A glutamine sits in the middle of the site on this bacterial RCC1 repeat-containing protein, with an amide that can both give and accept hydrogen bonds. The surface around it is all loops, and a helical minibinder of 79 residues lies across them. All structures and outcomes here are computed, and no binding has been measured.

Target sequence: MSAGIVHTCALTADSTAYCWGRNSFGQLGDTTFADTTQPVAVRGDLKFTGLTLGFSHSCGLTADGTAYCWGDNQLGQLGDTVMAQSTVPVPVDGGFVYRALSAGAAHTCGITIGNAARCWGADAEGELGSPPTHNCAGPSAAGPCSPVPQAVAGGYTFTAISAGNHHTCAIATDQRVYCWGLNSNGQLGSGATSVALRP

Starting binder: DYDFDYKNMTPVELRELTYFFFYAYKDGELSEDELAELMKKVMPDKEDARKWAKEQKKKVPKENKFLQELYDFVLKVMS

Predicted structure:
């Protein structure tokens, strides 16, 4: 196990997820809050085609395109409006069908089968790519968040998406790269919902 | 040792440091007094911290001992 504050998950050959590491938010998906040094099976009898992990949450994509997330939801990173956390996989709200998912530190994004990008979770840095609609409590102050998948602004369609810790980048169907979110080190080129075009 | 540039950190980073410091305390790497001082650095507004801890403590299951203890510690320190 890493000595950090993260957890790890892996898929078996039969598409079953196992996770290990920190579990104080239920991010191992094993019905408990107990940390482990050995792999434990994610519950729910789900088969995943891919997994993506944030700092304190986990998400998986099933073959029918349903996104499931588990772990911390204090910032809406599970895409669920009800629970503060889940120790088992829960479906992301909204009924969207995804073909790709990517998790940042405290947010999650997906590309739908229609090539739309939708993001949910923390938005204090603009990492969701759309105007904020909710606020979540934080230790320093309430900040923008979305517990429901929000469409990324601009009307673009995307073929690939990657969430960084506090930002998101995606490859549009026109092959351009668009990024949004935290830009304090110039990694995006402009503001929270802005787009950095790279020929 | 933990001399981060707190003023330039994002709200998400500050939140994650809160949990990181509490892990270090539970692992025996920080004393209670050291934890309290670090918590005050990541949560400079006592009223906001108390409001957050009270709300989160209500939402989190009582069997989540780690988080329940963390929120109680915040309420103690920010009293």
């Amino acid at each position: 196990m890493s000595a950090g504050i993260v957890h790890t998950c892996a898929l078996t050959a039969d598409s079953t997820a196992y996770c290990w590491g920190r579990n104080s938010f239920g991010q191992l998906g094993d019905t408990t809050f107990a940390d482990t040094t050995q792999p434990v099976a994610v519950r729910g009898d789900l088969k995943f085609t891919g997994l993506t992990l944030g700092f304190s949450h986990s998400c998986g994509l099933t073959a029918d395109g349903t996104a499931y997330c588990w772990g911390d939801n204090q910032l809406g990173q599970l895409g669920d409006t009800v629970m503060a956390q889940s120790t088992v996989p829960v479906p992301v709200d909204g009924g969207f069908v995804y073909r790709a998912l990517s998790a940042g530190a405290a947010h999650t994004c997906g590309i739908t089968i229609g090539n739309a990008a939708r993001c949910w979770g923390a938005d204090a840095e603009g990492e969701l790519g759309s105007p904020p609609t909710h606020n979540c409590a934080g230790p320093s102050a309430a900040g923008p968040c979305s517990p429901v998948p929000q469409a990324v602004a601009g009307g673009y369609t995307f073929t690939a998406i990657s969430a960084g810790n506090h930002h998101t980048c995606a490859i549009a169907t026109d092959q351009r790269v668009y990024c949004w979110g935290l830009n304090s080190n110039g990694q995006l080129g402009s503001g929270a919902t802005s787009v950095a075009l790279r020929p | 040792d933990y001399d981060f540039d707190y003023k330039n950190m994002t709200p998400v980073e500050l939140r994650e440091l809160t949990y990181f410091f509490f892990y270090a305390y539970k692992d025996g790497e920080l004393s209670e007094d050291e934890l309290a001082e670090l918590m005050k650095k990541v949560m400079p507004d006592k009223e906001d911290a108390r409001k957050w801890a009270k709300e989160q403590k209500k939402k989190v299951p009582k069997e989540n001992k780690f988080l329940q203890e963390l929120y109680d510690f915040v309420l103690k320190v920010m009293s």

That glutamine is the target's Q74, initially hydrogen bonded by binder residues R15, Y19, Q56 and Y71. The binder's helix 1 runs from the target's H166 past F55 to R22, while helix 3 meets the target loop from A137 to S140. Every edit is to the binder, and each trial is built on and compared with the best design so far.

Trial 1. What does Y19K+M43V do, changing helix 1 and a loop?

Result: Predicted affinity is far lower, and the binder has no reliable placement. Y19 lay against the target's F25 and hydrogen bonded to Q74, while M43 touched P139. Lysine lacks the ring and valine the reach, so either could be responsible.

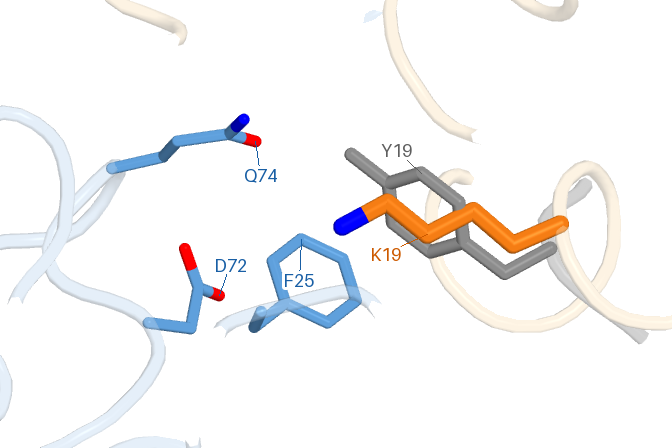
Y19K overlaid on the earlier pose near F25, D72 and Q74, with the old side chain gray, the new one orange and target residues blue. Each close-up shows one of several predicted models, with close polar atoms joined by dashes; the text goes by what most predictions agree on, which may be fewer bonds.

Trial 2. How does E16K+D27S+D48N fare, with three acidic side chains replaced?

Result: It is predicted to destabilize the complex severely, leaving the pose uncertain. In helix 1, E16 touched the target's F55 and D27 formed a salt bridge with R22; in helix 3, D48 touched S140. Serine cannot keep that salt bridge, but the edits are not separated here.

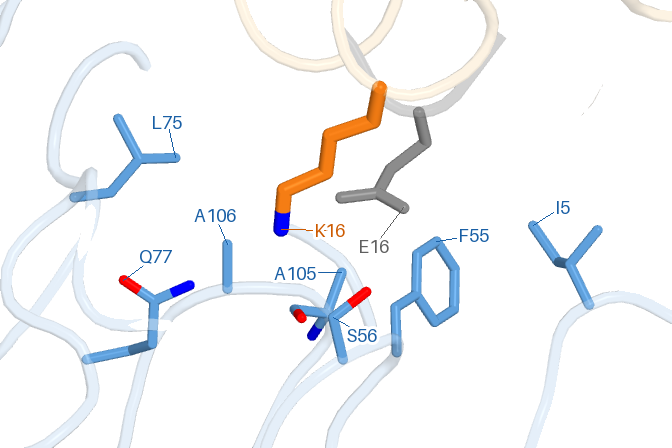
E16K overlaid on the earlier pose near the target's F55, L75 and A105.

Trial 3. What happens with D48N alone?

Result: The edit is computed to be highly favorable and is carried forward. Where aspartate rested against the target's S140, asparagine hydrogen bonds to the backbone of G138 and P139. Its amide can donate to backbone carbonyls, which a charged carboxylate cannot, and this probably explains the gain. Binder L14 also picks up S140, while P11 loses A124. The loss in trial 2 now points to E16K, D27S or both.

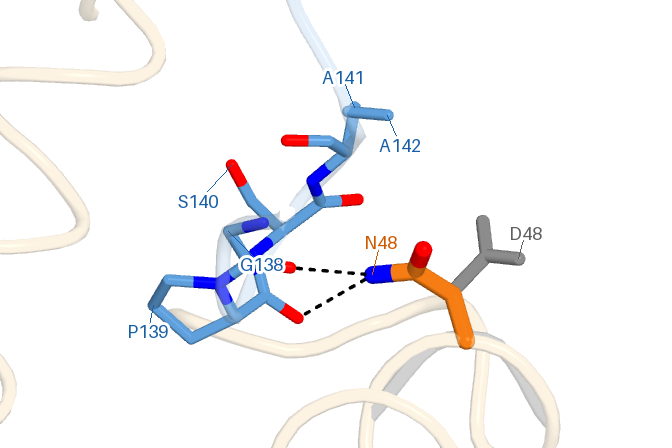
D48N beside the target's G138, P139 and S140.

Trial 4. What comes of R15K+E16I+F20L, all in helix 1?

Result: Predicted affinity is higher, and all three edits are kept. K15 retains arginine's salt bridge to the target's D72 and its contacts with L75 and P139, though it now touches Q74 without a hydrogen bond. I16 stays against F55. L20 reaches F55 too, whereas F20 had no lasting contact. Binder Y19 adds F55, and P11 regains A124. Fuller nonpolar cover of F55 may help, but no single edit can be credited.

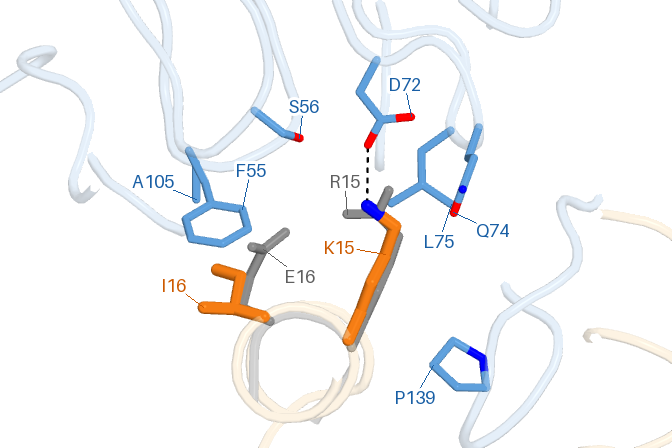
R15K and E16I with the target's F55, D72, Q74 and L75.

Trial 5. Where does T10R+V42S+P61Y lead?

Result: It is computed to be strongly unfavorable, with no dependable pose. The binder's loop residues T10 and P61 met the target's E125 and F33, and V42 in helix 2 only grazed S140. Arginine near a glutamate looks attractive, but any benefit may be outweighed by losing proline's rigidity or valine's bulk.

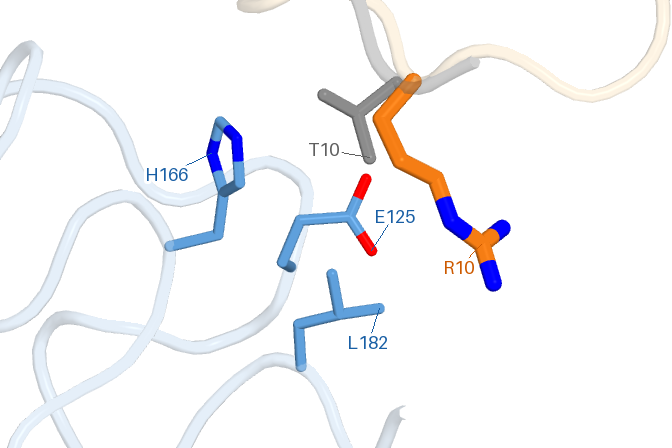
T10R near the target's E125, H166 and L182.

Trial 6. What about E13L+K15I+W52Y, spanning helices 1 and 3?

Result: Predicted affinity is much lower. L13 loses glutamate's hydrogen bond to the target's H166 and hardly reaches it. I15 keeps L75 and P139 but gives up Q74 and the D72 salt bridge. Y52 holds tryptophan's contacts from A137 to P139 and adds a hydrogen bond to Q74. Elsewhere, binder P61 gains Q85 and L14 loses S140. The polar contacts lost from helix 1 plausibly outweigh the additions.

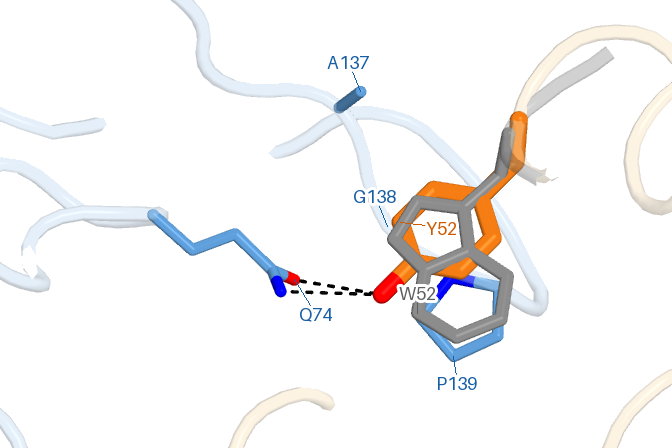
W52Y with the target's Q74, A137, G138 and P139.

Trial 7. How does helix 1 take E13D+I16N+Y23L?

Result: A large destabilization of the complex is predicted, and the binder's position becomes unclear. E13 hydrogen bonded to the target's H166, I16 covered F55, and Y23 lay along R22 and S24, hydrogen bonding to the latter. Aspartate is shorter, asparagine more polar and leucine without a hydroxyl, so each might contribute.

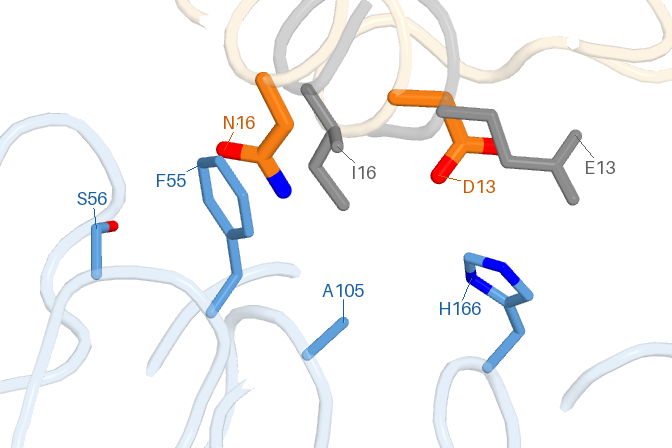
I16N and E13D overlaid on the earlier pose near the target's F55 and H166.

Trial 8. What if I16E restores the original glutamate?

Result: Predicted affinity is about the same, and I16 stays. Glutamate also lies against the target's F55, presumably through its methylene groups, although binder Y19 loses that ring. This suggests the gain in trial 4 owed more to R15K, F20L or both.

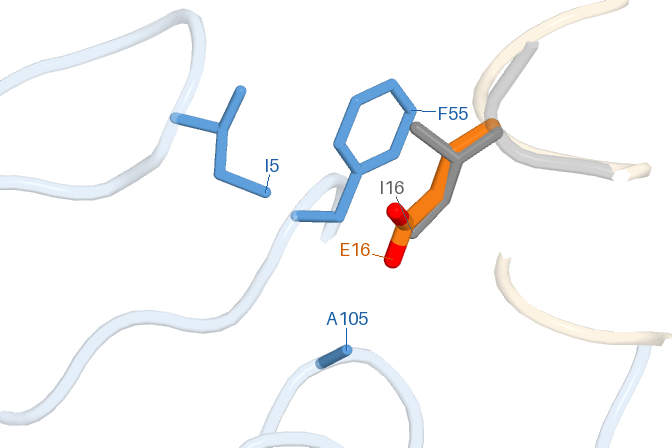
I16E beside the target's I5, F55 and A105.

Trial 9. What follows from shortening two side chains with I16T+Q56N?

Result: The pair is computed to be very unfavorable. T16 still touches the target's F55, and binder V60 gains Q85. In helix 3, however, N56 loses glutamine's hydrogen bond to Q74 and scarcely reaches it. That missing length is the likelier cause, though neither edit is tried alone.

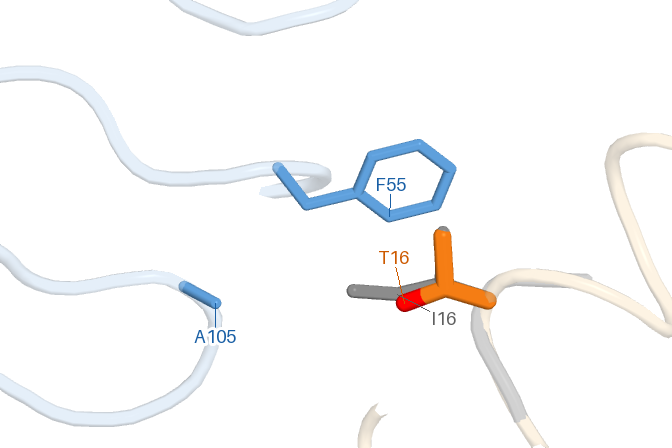
I16T beside the target's F55 and A105.

Trial 10. What is the effect of P61K+Y71F?

Result: Predicted affinity falls steeply, and no pose can be trusted. P61 rested on the target's F33, and Y71 in helix 4 hydrogen bonded to Q74. Lysine may loosen the binder's loop, while phenylalanine lacks the hydroxyl for that bond.

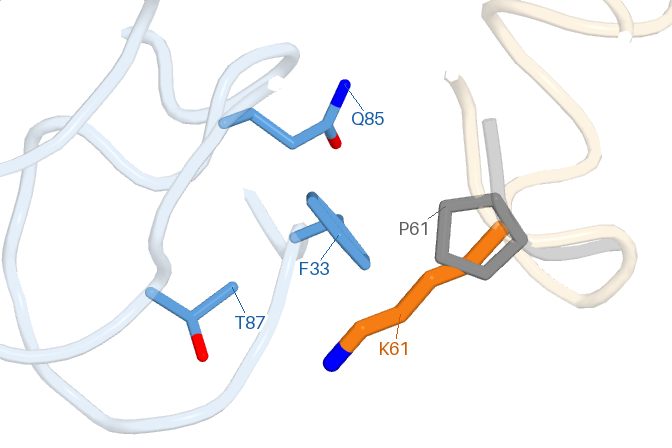
P61K overlaid on the earlier pose near the target's F33, Q85 and T87.

Trial 11. How much does F66L, in helix 4, change?

Result: This one edit is predicted to destabilize the complex greatly, with no convincing placement. F66 touched only the target's S24, which hardly explains so large an effect. Its ring may also support the binder's own fold in a way leucine cannot.

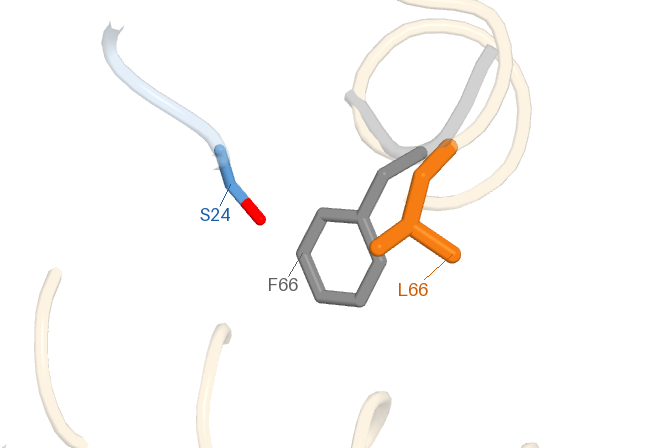
F66L overlaid on the earlier pose beside the target's S24.

Trial 12. What does N48E+V60I+E63M bring?

Result: Predicted affinity is far lower, and the pose is unresolved. N48 hydrogen bonded to the target's backbone from G138 to S140; in the binder's loop, V60 brushed Q85 and E63 touched F33. Glutamate removes the amide donor, a likely cost given trial 3, though the loop edits may share the blame.

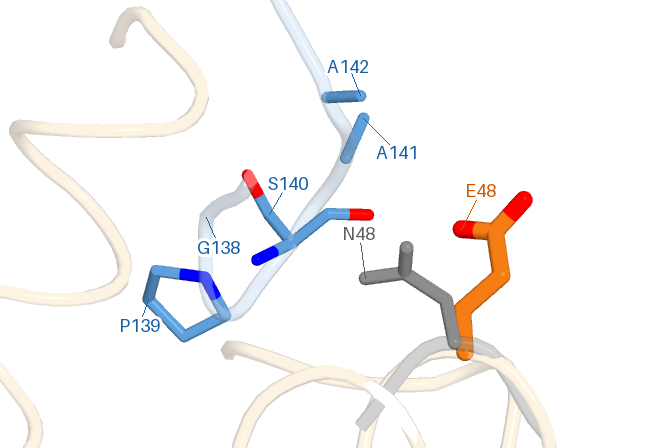
N48E overlaid on the earlier pose near the target's G138, P139 and S140.

Trial 13. How does N48Q+Y71L compare?

Result: The combination is computed to be heavily unfavorable and yields no firm pose. Glutamine keeps an amide at position 48, but its extra methylene may carry it past the target's G138 to S140 backbone. Leucine, meanwhile, cannot make Y71's hydrogen bond to Q74.

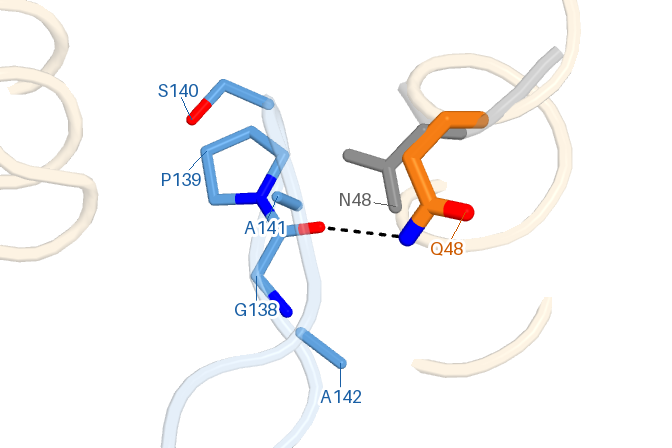
N48Q beside the target's G138, P139 and S140.

Trial 14. What happens when M43F+N64W puts aromatic rings in the binder's loops?

Result: The complex is predicted to be much less stable, and the binder's placement is in doubt. M43 touched the target's P139. N64 lay against F33 and hydrogen bonded to Q85 and the backbone of S24. Tryptophan probably cannot reproduce that compact bridge, and phenylalanine may fit less easily than flexible methionine.

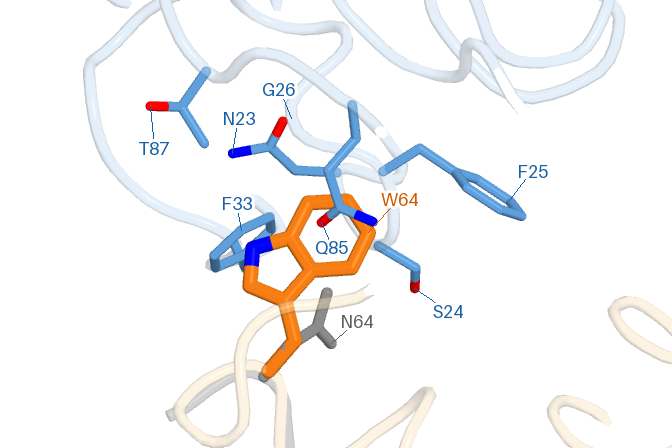
N64W overlaid on the earlier pose near the target's S24, F33 and Q85.

Trial 15. And N48Q+Y71R?

Result: Predicted affinity is again far lower, without a reliable pose. Unlike leucine, arginine could in principle replace Y71's hydrogen bond to the target's Q74, yet the outcome matches trial 13. Suspicion falls on the shared N48Q and its fit to the target's backbone, although both replacements at 71 could be harmful.

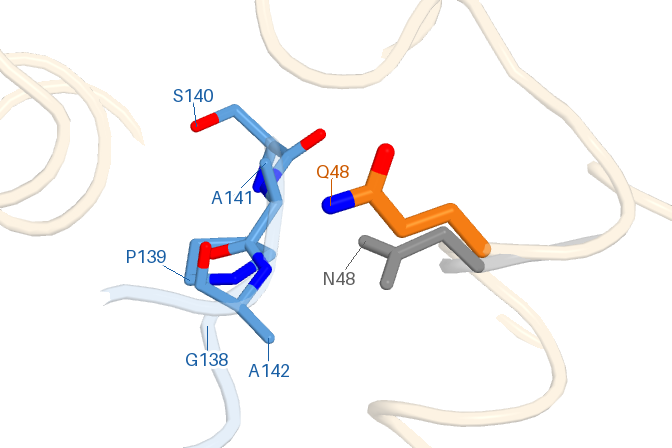
N48Q overlaid on the earlier pose near the target's G138, P139 and S140.

Trial 16. What does K15Y+I16E do in helix 1?

Result: It is predicted to stabilize the complex, and both edits are carried forward. Y15 trades lysine's salt bridge for hydrogen bonds to the target's D72 and Q74, while still lying against Q74, L75 and P139. E16 keeps the F55 contact. Since I16E alone was neutral, tyrosine probably supplies the gain, with a ring for the nonpolar neighbors and a hydroxyl for the polar ones.

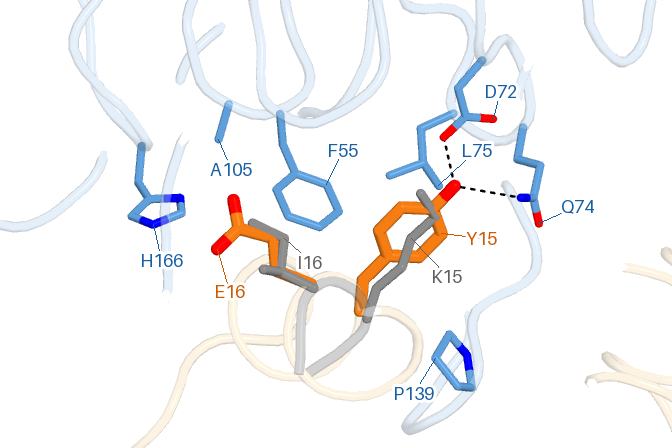
K15Y and I16E with the target's F55, D72, Q74, L75 and P139.

Trial 17. What about Y71N alone?

Result: The edit is computed to be roughly neutral and is not kept. By now Y71 only skims the target's Q74, and N71 makes no persistent target contact. Binder T18 gains P139, and P61 gains Q85. Tyrosine at 71 seems dispensable here, though it may have mattered more before Y15 arrived.

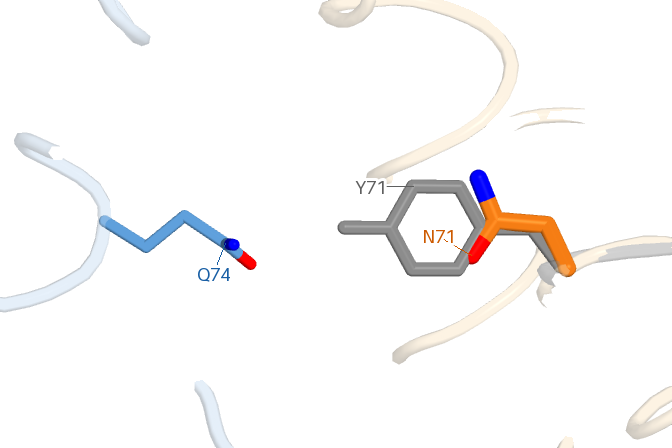
Y71N near the target's Q74.

Trial 18. How does E16H fare?

Result: Predicted affinity is essentially unchanged, so E16 remains. Histidine keeps the target's F55 and adds A105, while binder Y19 loses F55. These changes may offset each other, at a position that accepts quite different side chains.

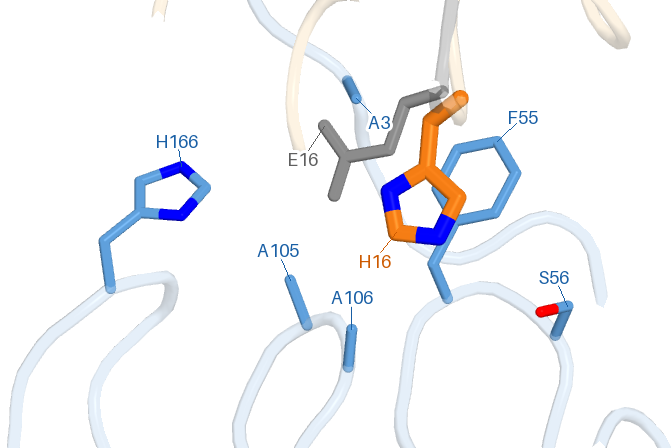
E16H beside the target's F55, A105 and A106.

The best design overall comes from trial 16. It differs from the start by R15Y+F20L+D48N, and its predicted affinity is far higher, with a confidently modelled interface.

Final binder: DYDFDYKNMTPVELYELTYLFFYAYKDGELSEDELAELMKKVMPDKENARKWAKEQKKKVPKENKFLQELYDFVLKVMS

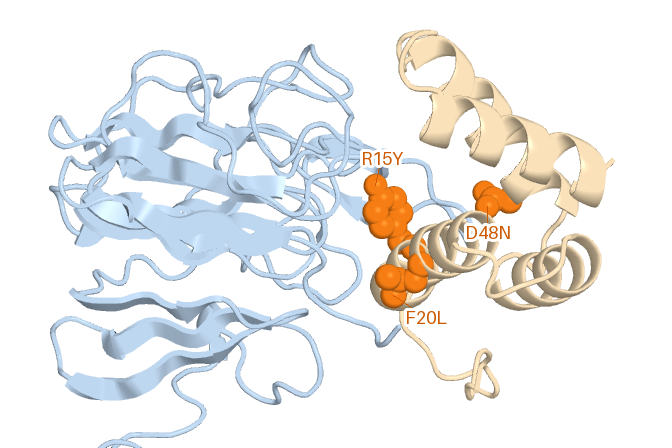
The final complex, with the target pale blue, the binder pale orange and side chains that differ from the start as orange spheres.

What does this target want from a binder? The predictions most clearly favor asparagine at binder position 48, a short, neutral donor for the backbone of the target's G138 and P139. At 15 they favor tyrosine, which reaches the target's D72 and Q74 while covering L75 and P139. Leucine at 20 suits the target's F55, though its contribution is never isolated, and position 16 accepts glutamate, isoleucine or histidine. Phenylalanine at 66 should stay, since even leucine there is computed to be very costly.

On weaker evidence, from combined edits, the predictions favor keeping the binder's Y19 and Q56 around the target's Q74, Y23 and D27 by R22, E13 by H166, M43 and W52 along P139, and P61 and N64 by F33. They disfavor designs with an acidic or longer side chain at 48, and those that shorten or strip the polar groups reaching the target's loops.